Student: Here is the target, elongation factor 1-beta from a Candidatus Bathyarchaeota archaeon: MRILGGICMGRVMATIRVFPSTTEEDLNLLVESIDAKLPSEARLYTYRREPIAFGIEALILEVIVPEETMGEVLDRVEEAIRSVEGVSEVEVILTRRV

And here is the starting nanobody, numbered sequentially along the chain: QVQLVESGGGLVQTGDSLRLSCAASGREFSVTMMGWFRQAPGKERELVAAIFGDVVITYYADFAKGRFTISRDNAKNMLYLRMSSLKPEDTAVYYCAAEGETEVSQDQDDVTYWGQGTQVTVSS

Predicted structure:
Amino acid sequence: MRILGGICMGRVMATIRVFPSTTEEDLNLLVESIDAKLPSEARLYTYRREPIAFGIEALILEVIVPEETMGEVLDRVEEAIRSVEGVSEVEVILTRRV
Amino acid sequence: QVQLVESGGGLVQTGDSLRLSCAASGREFSVTMMGWFRQAPGKERELVAAIFGDVVITYYADFAKGRFTISRDNAKNMLYLRMSSLKPEDTAVYYCAAEGETEVSQDQDDVTYWGQGTQVTVSS
């Protein structure tokens, strides 16, 4: 936790599952598109692929957001991800303080 | 174990529509992904469309987009594939598939269950 200007600046790691809209989606390009649309308060820390079924994969994103504004920022993160062409659905799995 | 039984195939003409049905039965089946595959003579089985359990998330192969619609009725344990604007290249055996953990194998990898297939033939 960092302290700036006497205010405690906590951070939260949100684990987010992203379902691509097609079986032929290039998930690396999809991540690049998502990263470009994230609000400035959010940062993509890392990502991985999660096998679902039938050879289809989802993305698992780890996104860092400020604790104090987490609710508002995460809503905007979800909206931004859903706006990306190639995304079918977005699900926040869990959040944890970091 | 899960049993899958397809129906609704038949002989149709180019441009026709057809609805395939898949009845699922057996132990708990609400878990994960169901889908339709097809196999034309001399070709490998290929995914047509898939749908997640309770969440309305669908996937379509490029050839199916805009022409085929997958849907699921969990109350009746039914999976459907509505096919429109059918073409001769859609001629194939269509298989219902389901993938998910069995209750017996709680530490096991996902298992794929297959139906017997239903023939769809599209004439010129």

Where do they meet?

Tutor: The structures and the changes in binding are all computed by a model, not measured. The site includes the target's F19 to E24, I52 to I56, S88 and E89. The nanobody's M33, F37, A50, A97 and E99 gather around target F54, which sits in a loop. Its F52 and I57 rest on target F19, while Y59 lies against target P20 and I56.

Student: Each variant is compared with the parent, the best design so far. What does E99H do in the nanobody's CDR3?

Tutor: Predicted binding is improved, and this variant becomes the parent. Histidine keeps the glutamate's contacts with target A53 and F54 but gives up its hydrogen bond to the F54 backbone. Binder L47 now reaches F54, as does D109, which adds a backbone-to-backbone hydrogen bond. A largely neutral ring may suit this nonpolar spot better than a negative charge.

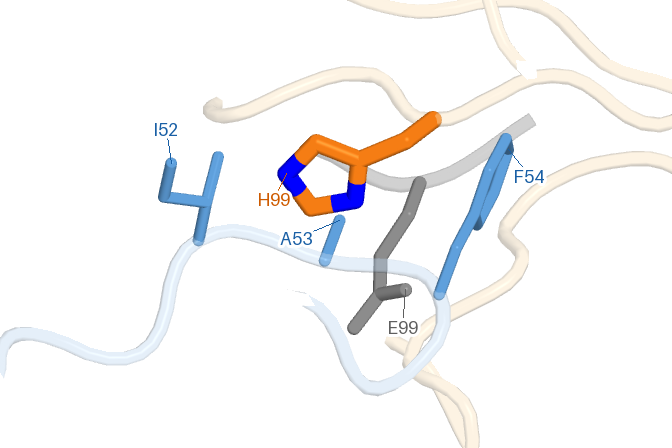
E99H beside target I52, A53 and F54, with the old side chain gray, the new one orange and the target blue. These views use one predicted model apiece and draw its polar contacts as dashes; some don't hold up in repeat predictions, and the text doesn't count them.

Student: And V55F, in CDR2?

Tutor: It is expected to help, so it is carried forward. Neither side chain touches the target consistently, so the contacts do not explain the gain.

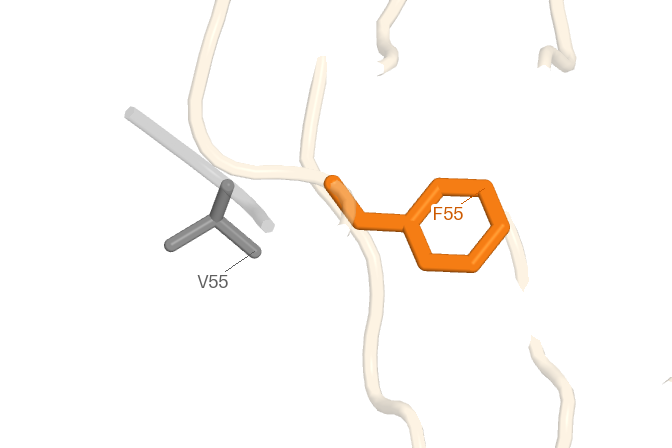
V55F, with no target residue near enough to draw.

Student: What about G53W, H99Y and D109Y together?

Tutor: This variant is expected to be a weaker binder. Position 53, in CDR2, stays clear of the target. In CDR3, Y99 still meets target A53 and F54, and Y109 keeps the contact and backbone bond with F54. Nothing singles out one substitution.

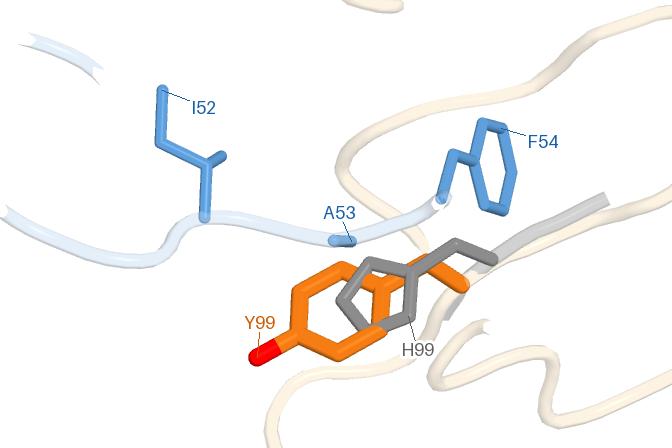
H99Y with target I52, A53 and F54.

Student: How does D110S fare in CDR3?

Tutor: Predicted binding is reduced. Serine touches target A53 just as aspartate does, so the contacts leave the loss unexplained.

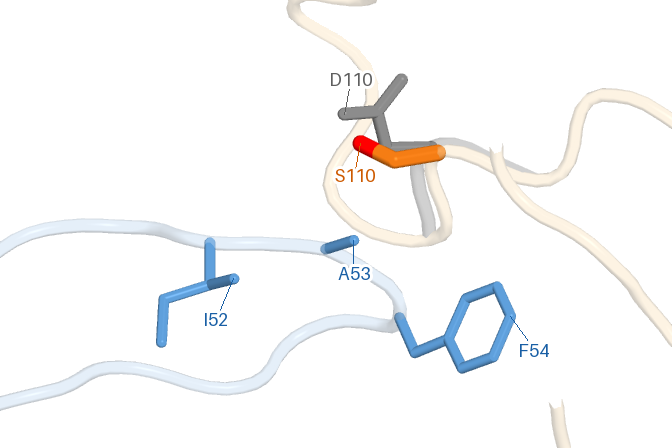
D110S near target I52, A53 and F54.

Student: And its neighbor, V111L?

Tutor: That is expected to hurt. Valine rests against target F54, whereas leucine has no consistent contact. Binder D109 loses its backbone bond to F54, and binder Y59 and D62 lose hold of target T22. The longer side chain may fit poorly and shift the nanobody.

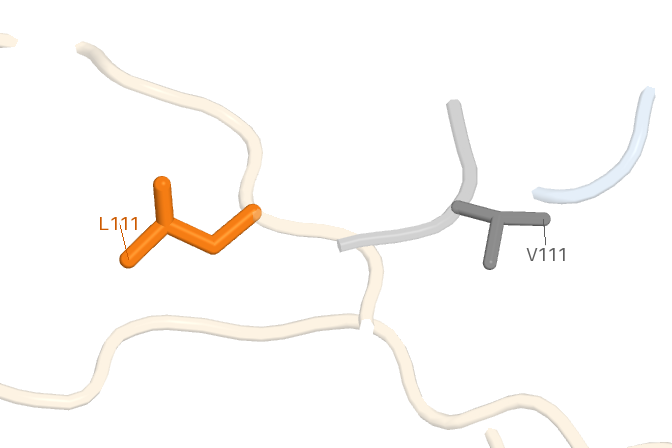
V111L, with the old binder overlaid on the new pose and no target residue close enough to show.

Student: What happens with T58A in CDR2?

Tutor: Predicted binding is reduced. Threonine only grazes target S88, while alanine hydrogen-bonds to it through the backbone. Binder F52, F55 and K65 also gain contacts, with target I56, E91 and S21 respectively. These additions do not account for the decline.

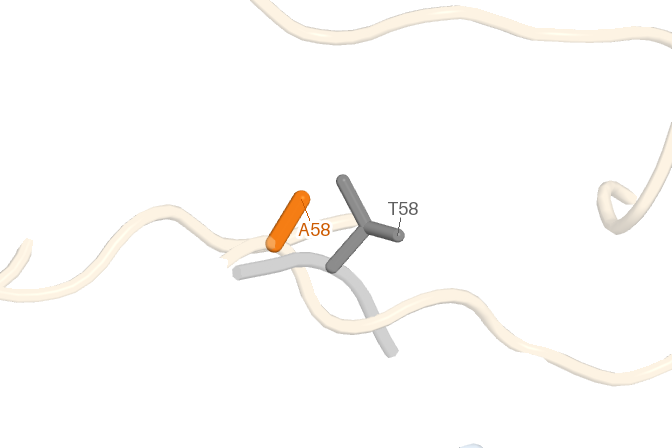
T58A, with no target residue within drawing range.

Student: And A97L, at the base of CDR3?

Tutor: It is expected to hurt badly. Alanine just brushes target F54, and with leucine the model cannot place the nanobody reliably. Crowding is a plausible cause, but there are no dependable new contacts to check.

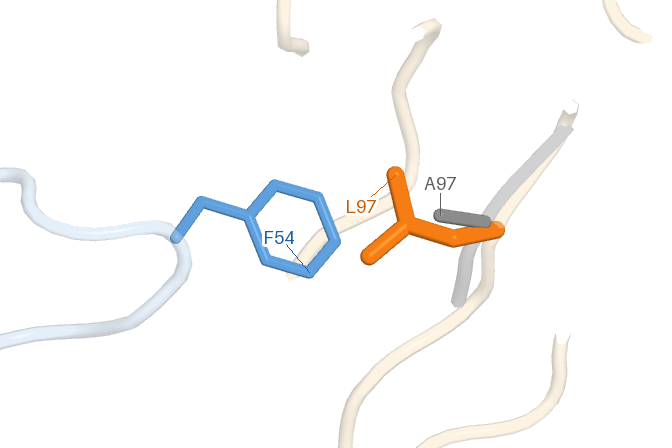
A97L by target F54, with the variant overlaid on the earlier design's pose.

Student: What does Y59W do in CDR2?

Tutor: Predicted binding is essentially unchanged, and the parent stays. Tyrosine spans target P20 through T23 plus I56, while tryptophan keeps only T22, T23 and I56. Binder D62 loses its hydrogen bond to T22 but also leaves the like-charged target E24, so the effects may offset each other.

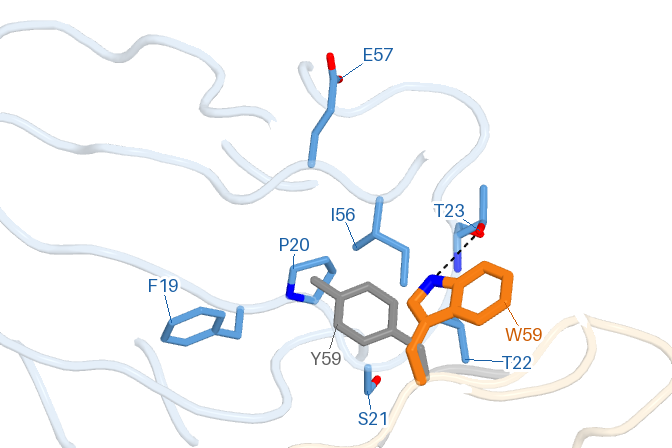
Y59W among target F19, P20, S21, T22, T23, I56 and E57.

Student: How about M34F, Y59V and D109W together?

Tutor: Predicted binding is greatly improved, and all three pass into the new parent. F34, in CDR1, only skims target F54, as methionine does. V59 keeps target T22, T23 and I56 but releases P20 and S21. W109 retains the contact and backbone bond with F54 and offers a larger nonpolar surface than aspartate. This variant alone cannot divide the credit.

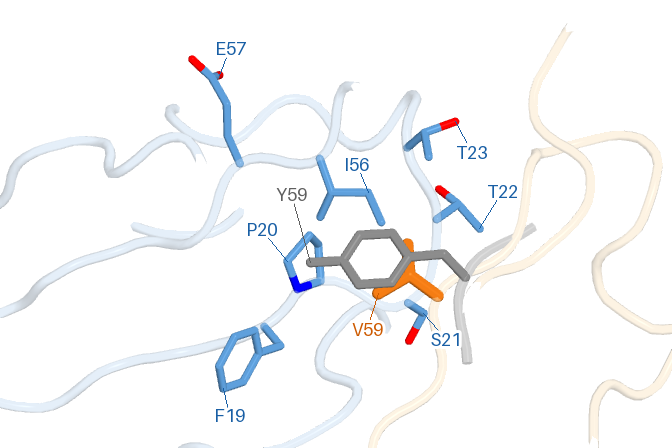
Y59V among target F19, P20, S21, T22, T23, I56 and E57.

Student: What does the reversal V59Y do on its own?

Tutor: It is expected to hurt, so valine does contribute in this parent. Tyrosine regains target P20 and S21 and hydrogen-bonds to the backbone of T22 and T23, but binder D62 loses its bond to T22. A compact side chain may let this loop sit more comfortably, despite touching less of it.

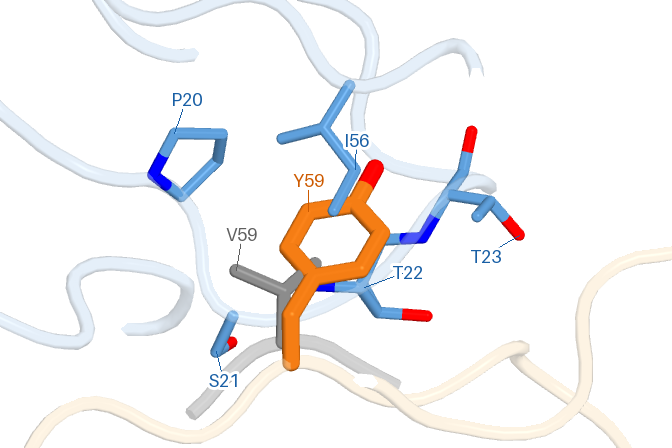
V59Y against target P20, S21, T22, T23 and I56.

Student: And M33V, V59Y and W109T combined?

Tutor: This is expected to be a much weaker binder. In CDR1, the shorter V33 keeps target A53 and F54 but no longer reaches I52. T109 keeps its backbone bond without lying against F54, and binder D110 leaves A53. Y59 spreads along the loop again. Thinner nonpolar cover around target I52 to F54 may add to the tyrosine's cost.

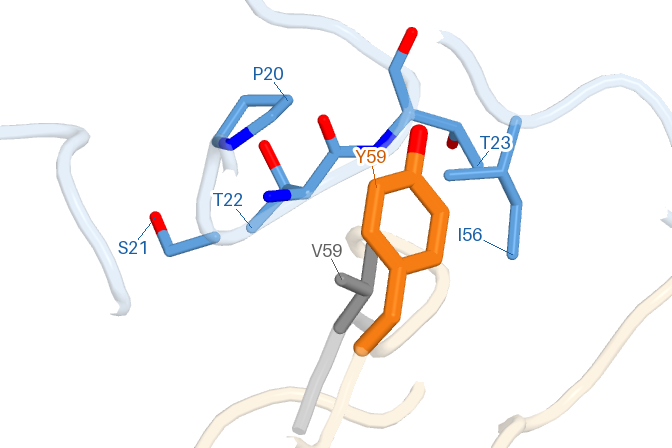
V59Y in the combined variant, with target P20, S21, T22, T23 and I56.

Student: How does A97L behave in the current parent?

Tutor: Predicted binding is again sharply reduced. Leucine presses on target F54, which alanine only brushes, and binder F52 gains target I56. But binder L47 loses F54, and M33 loses target I52 and A53. The added bulk seems to displace neighboring contacts.

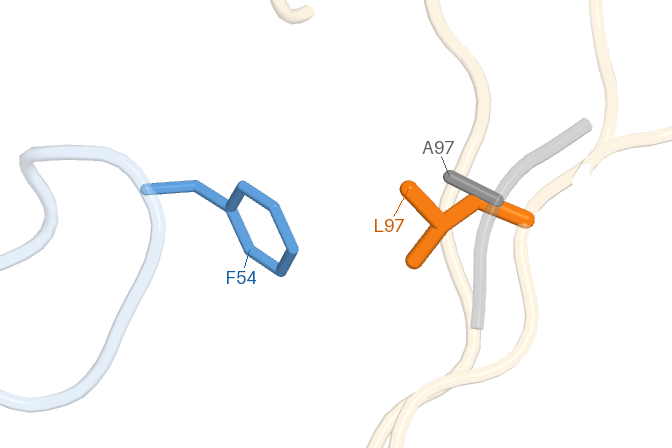
A97L next to target F54.

Student: What about M33W, T58N and W109D?

Tutor: Together they are expected to hurt greatly. W33 adds target F19 to methionine's contacts, while binder F52 loses F19 and D110 loses target A53. N58 keeps the backbone bond to target S88, and D109 keeps both interactions with F54. W33 may be crowding F52, or the ring at 109 may be missed, but neither is isolated.

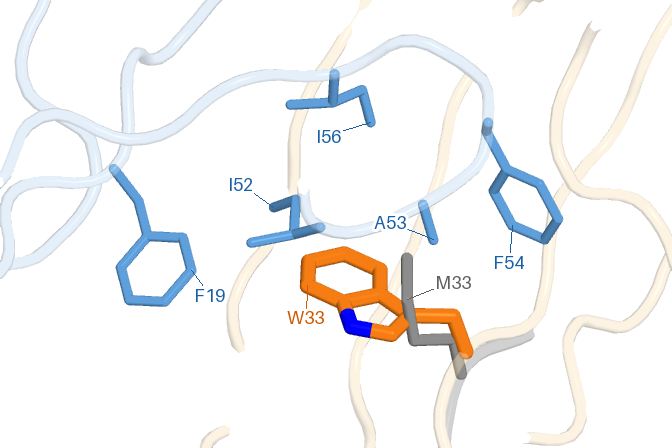
M33W with target F19, I52, A53, F54 and I56.

Student: And Q108E, in CDR3?

Tutor: Predicted binding stays about the same, and the parent is kept. Neither residue has a lasting contact with the target, which may be why the charge matters little.

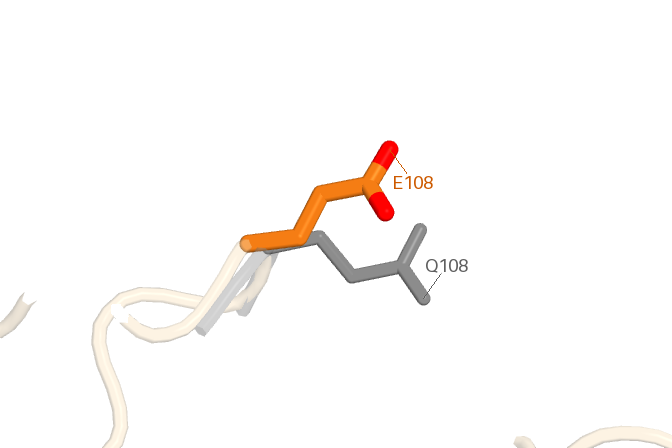
Q108E, with no target residue near enough to appear.

Student: What does F34S do in CDR1?

Tutor: It is expected to make a far weaker binder. Both residues make only glancing contact with target F54, yet binder W109 loses its backbone bond to F54 and D110 loses target A53. The phenylalanine probably supports the nanobody's own structure and helps position CDR3.

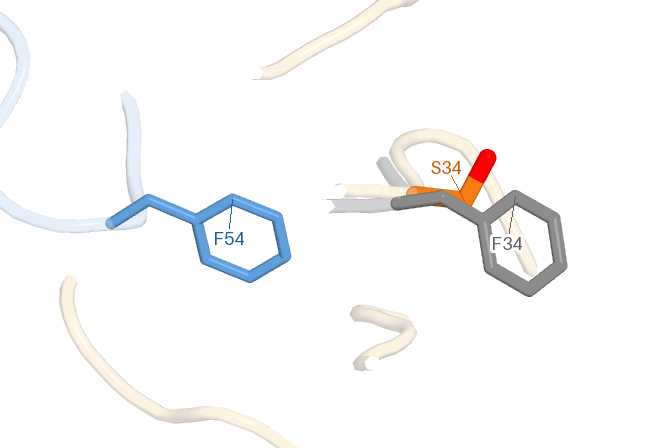
F34S near target F54.

Student: And H99F?

Tutor: Predicted binding is strongly reduced. Histidine lies against target A53 and F54, but phenylalanine yields no trustworthy placement of the nanobody. Since tyrosine here also belongs to a losing variant, histidine's smaller size or its ring nitrogens may matter.

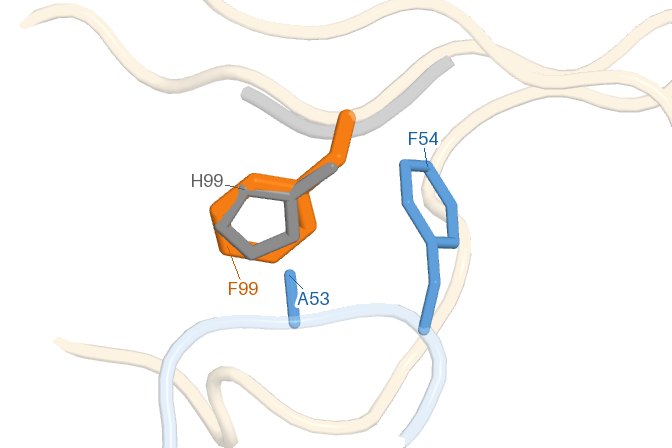
H99F beside target A53 and F54.

Student: How do F34M, T58A and V59Y fare together?

Tutor: They are expected to hurt substantially. M34 still skims target F54, and A58 loses the backbone bond that T58 makes to target S88 in this parent. Y59 trades target T22 for P20, and binder L47 gains target T23. T58A and V59Y each carry a predicted cost alone, so F34M cannot simply take the blame.

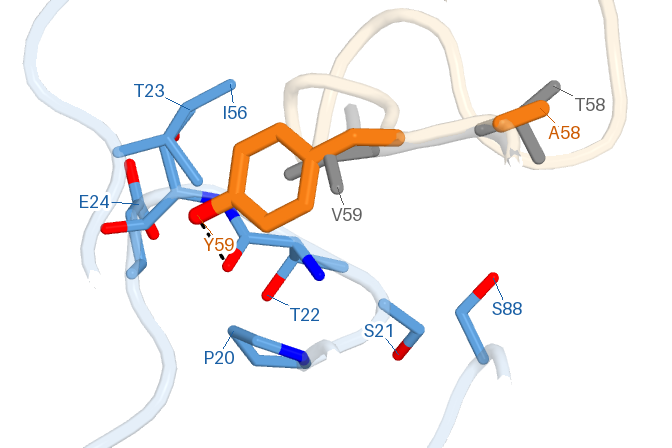
V59Y and T58A with target P20, S21, T22, T23, E24, I56 and S88.

Student: What about F34Y, A97F and D110Y?

Tutor: Predicted binding is reduced. Y34 loses the faint contact with target F54, and Y110 leaves target A53. F97 presses on F54 while binder L47 and A50 lose it. Binder M33 shifts from target I52 to I56, which F52 also gains. This resembles the displacement with leucine at 97, though any of the three could contribute.

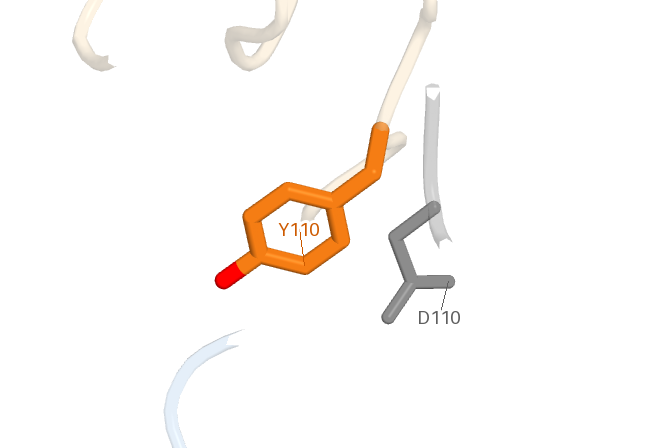
D110Y, with the old binder overlaid on the new pose and no target residue in range.

Student: And F34Q, V59L and V111G?

Tutor: That variant is expected to be a much weaker binder. Q34 still grazes target F54 and L59 adds target P20, while binder L47, K65 and A97 gain contacts with target T23, S21 and F54 respectively. However, G111 loses F54, W109 loses both its interactions with F54, and D110 loses target A53. CDR3 appears to loosen, perhaps through the change at 34, at 111, or both.

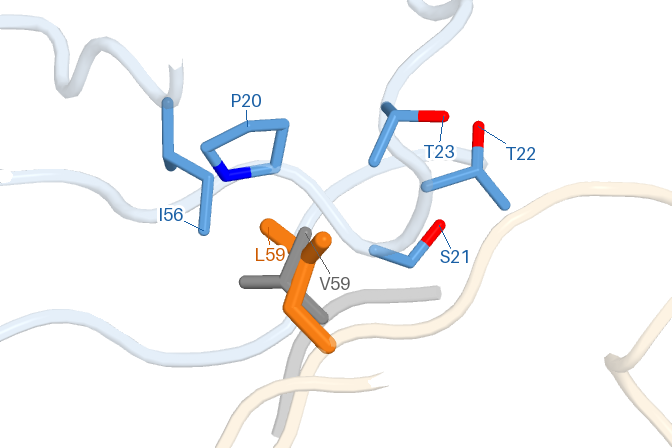
V59L against target P20, S21, T22, T23 and I56.

Student: Which design comes out best overall?

Tutor: The one carrying M34F, V55F, Y59V, H99 from E99H, and D109W: QVQLVESGGGLVQTGDSLRLSCAASGREFSVTMFGWFRQAPGKERELVAAIFGDFVITVYADFAKGRFTISRDNAKNMLYLRMSSLKPEDTAVYYCAAHGETEVSQDQWDVTYWGQGTQVTVSS

Its predicted binding is greatly improved over the start, with moderate confidence in the modelled interface.

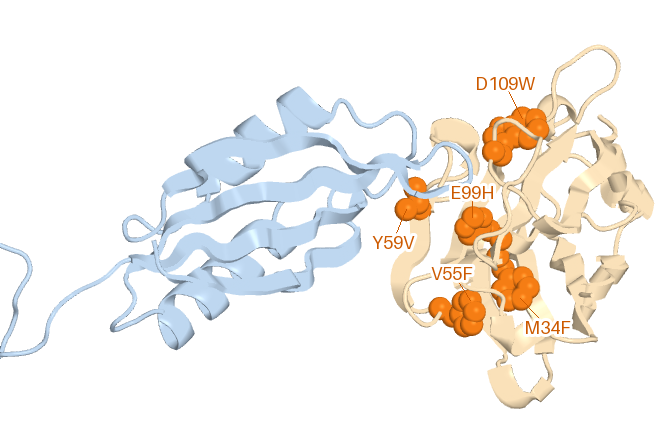
The final complex, with the target pale blue, the binder pale orange and side chains that differ from the start as orange spheres.

Student: So what does this target want from a binder?

Tutor: The predictions favor a snug, mostly nonpolar pocket around target F54, lined by binder M33, F37, L47, A50, H99, W109 and V111. They prefer histidine at 99, a small alanine at 97 and valine at 111. Position 109 supplies a backbone hydrogen bond, although the benefit of its tryptophan is never isolated. Phenylalanine is favored at 34 and 55, apparently indirectly, as are the original T58 and D110.

Along the target's S21 to E24 loop, they favor a compact V59, with framework Y60 and D62 providing hydrogen bonds, while binder F52 and I57 cover target F19. They argue against bulk at 97, phenylalanine at 99, leucine at 111 and a small polar residue at 34. Extra contacts alone are a poor guide, since several variants gain them and still lose predicted binding.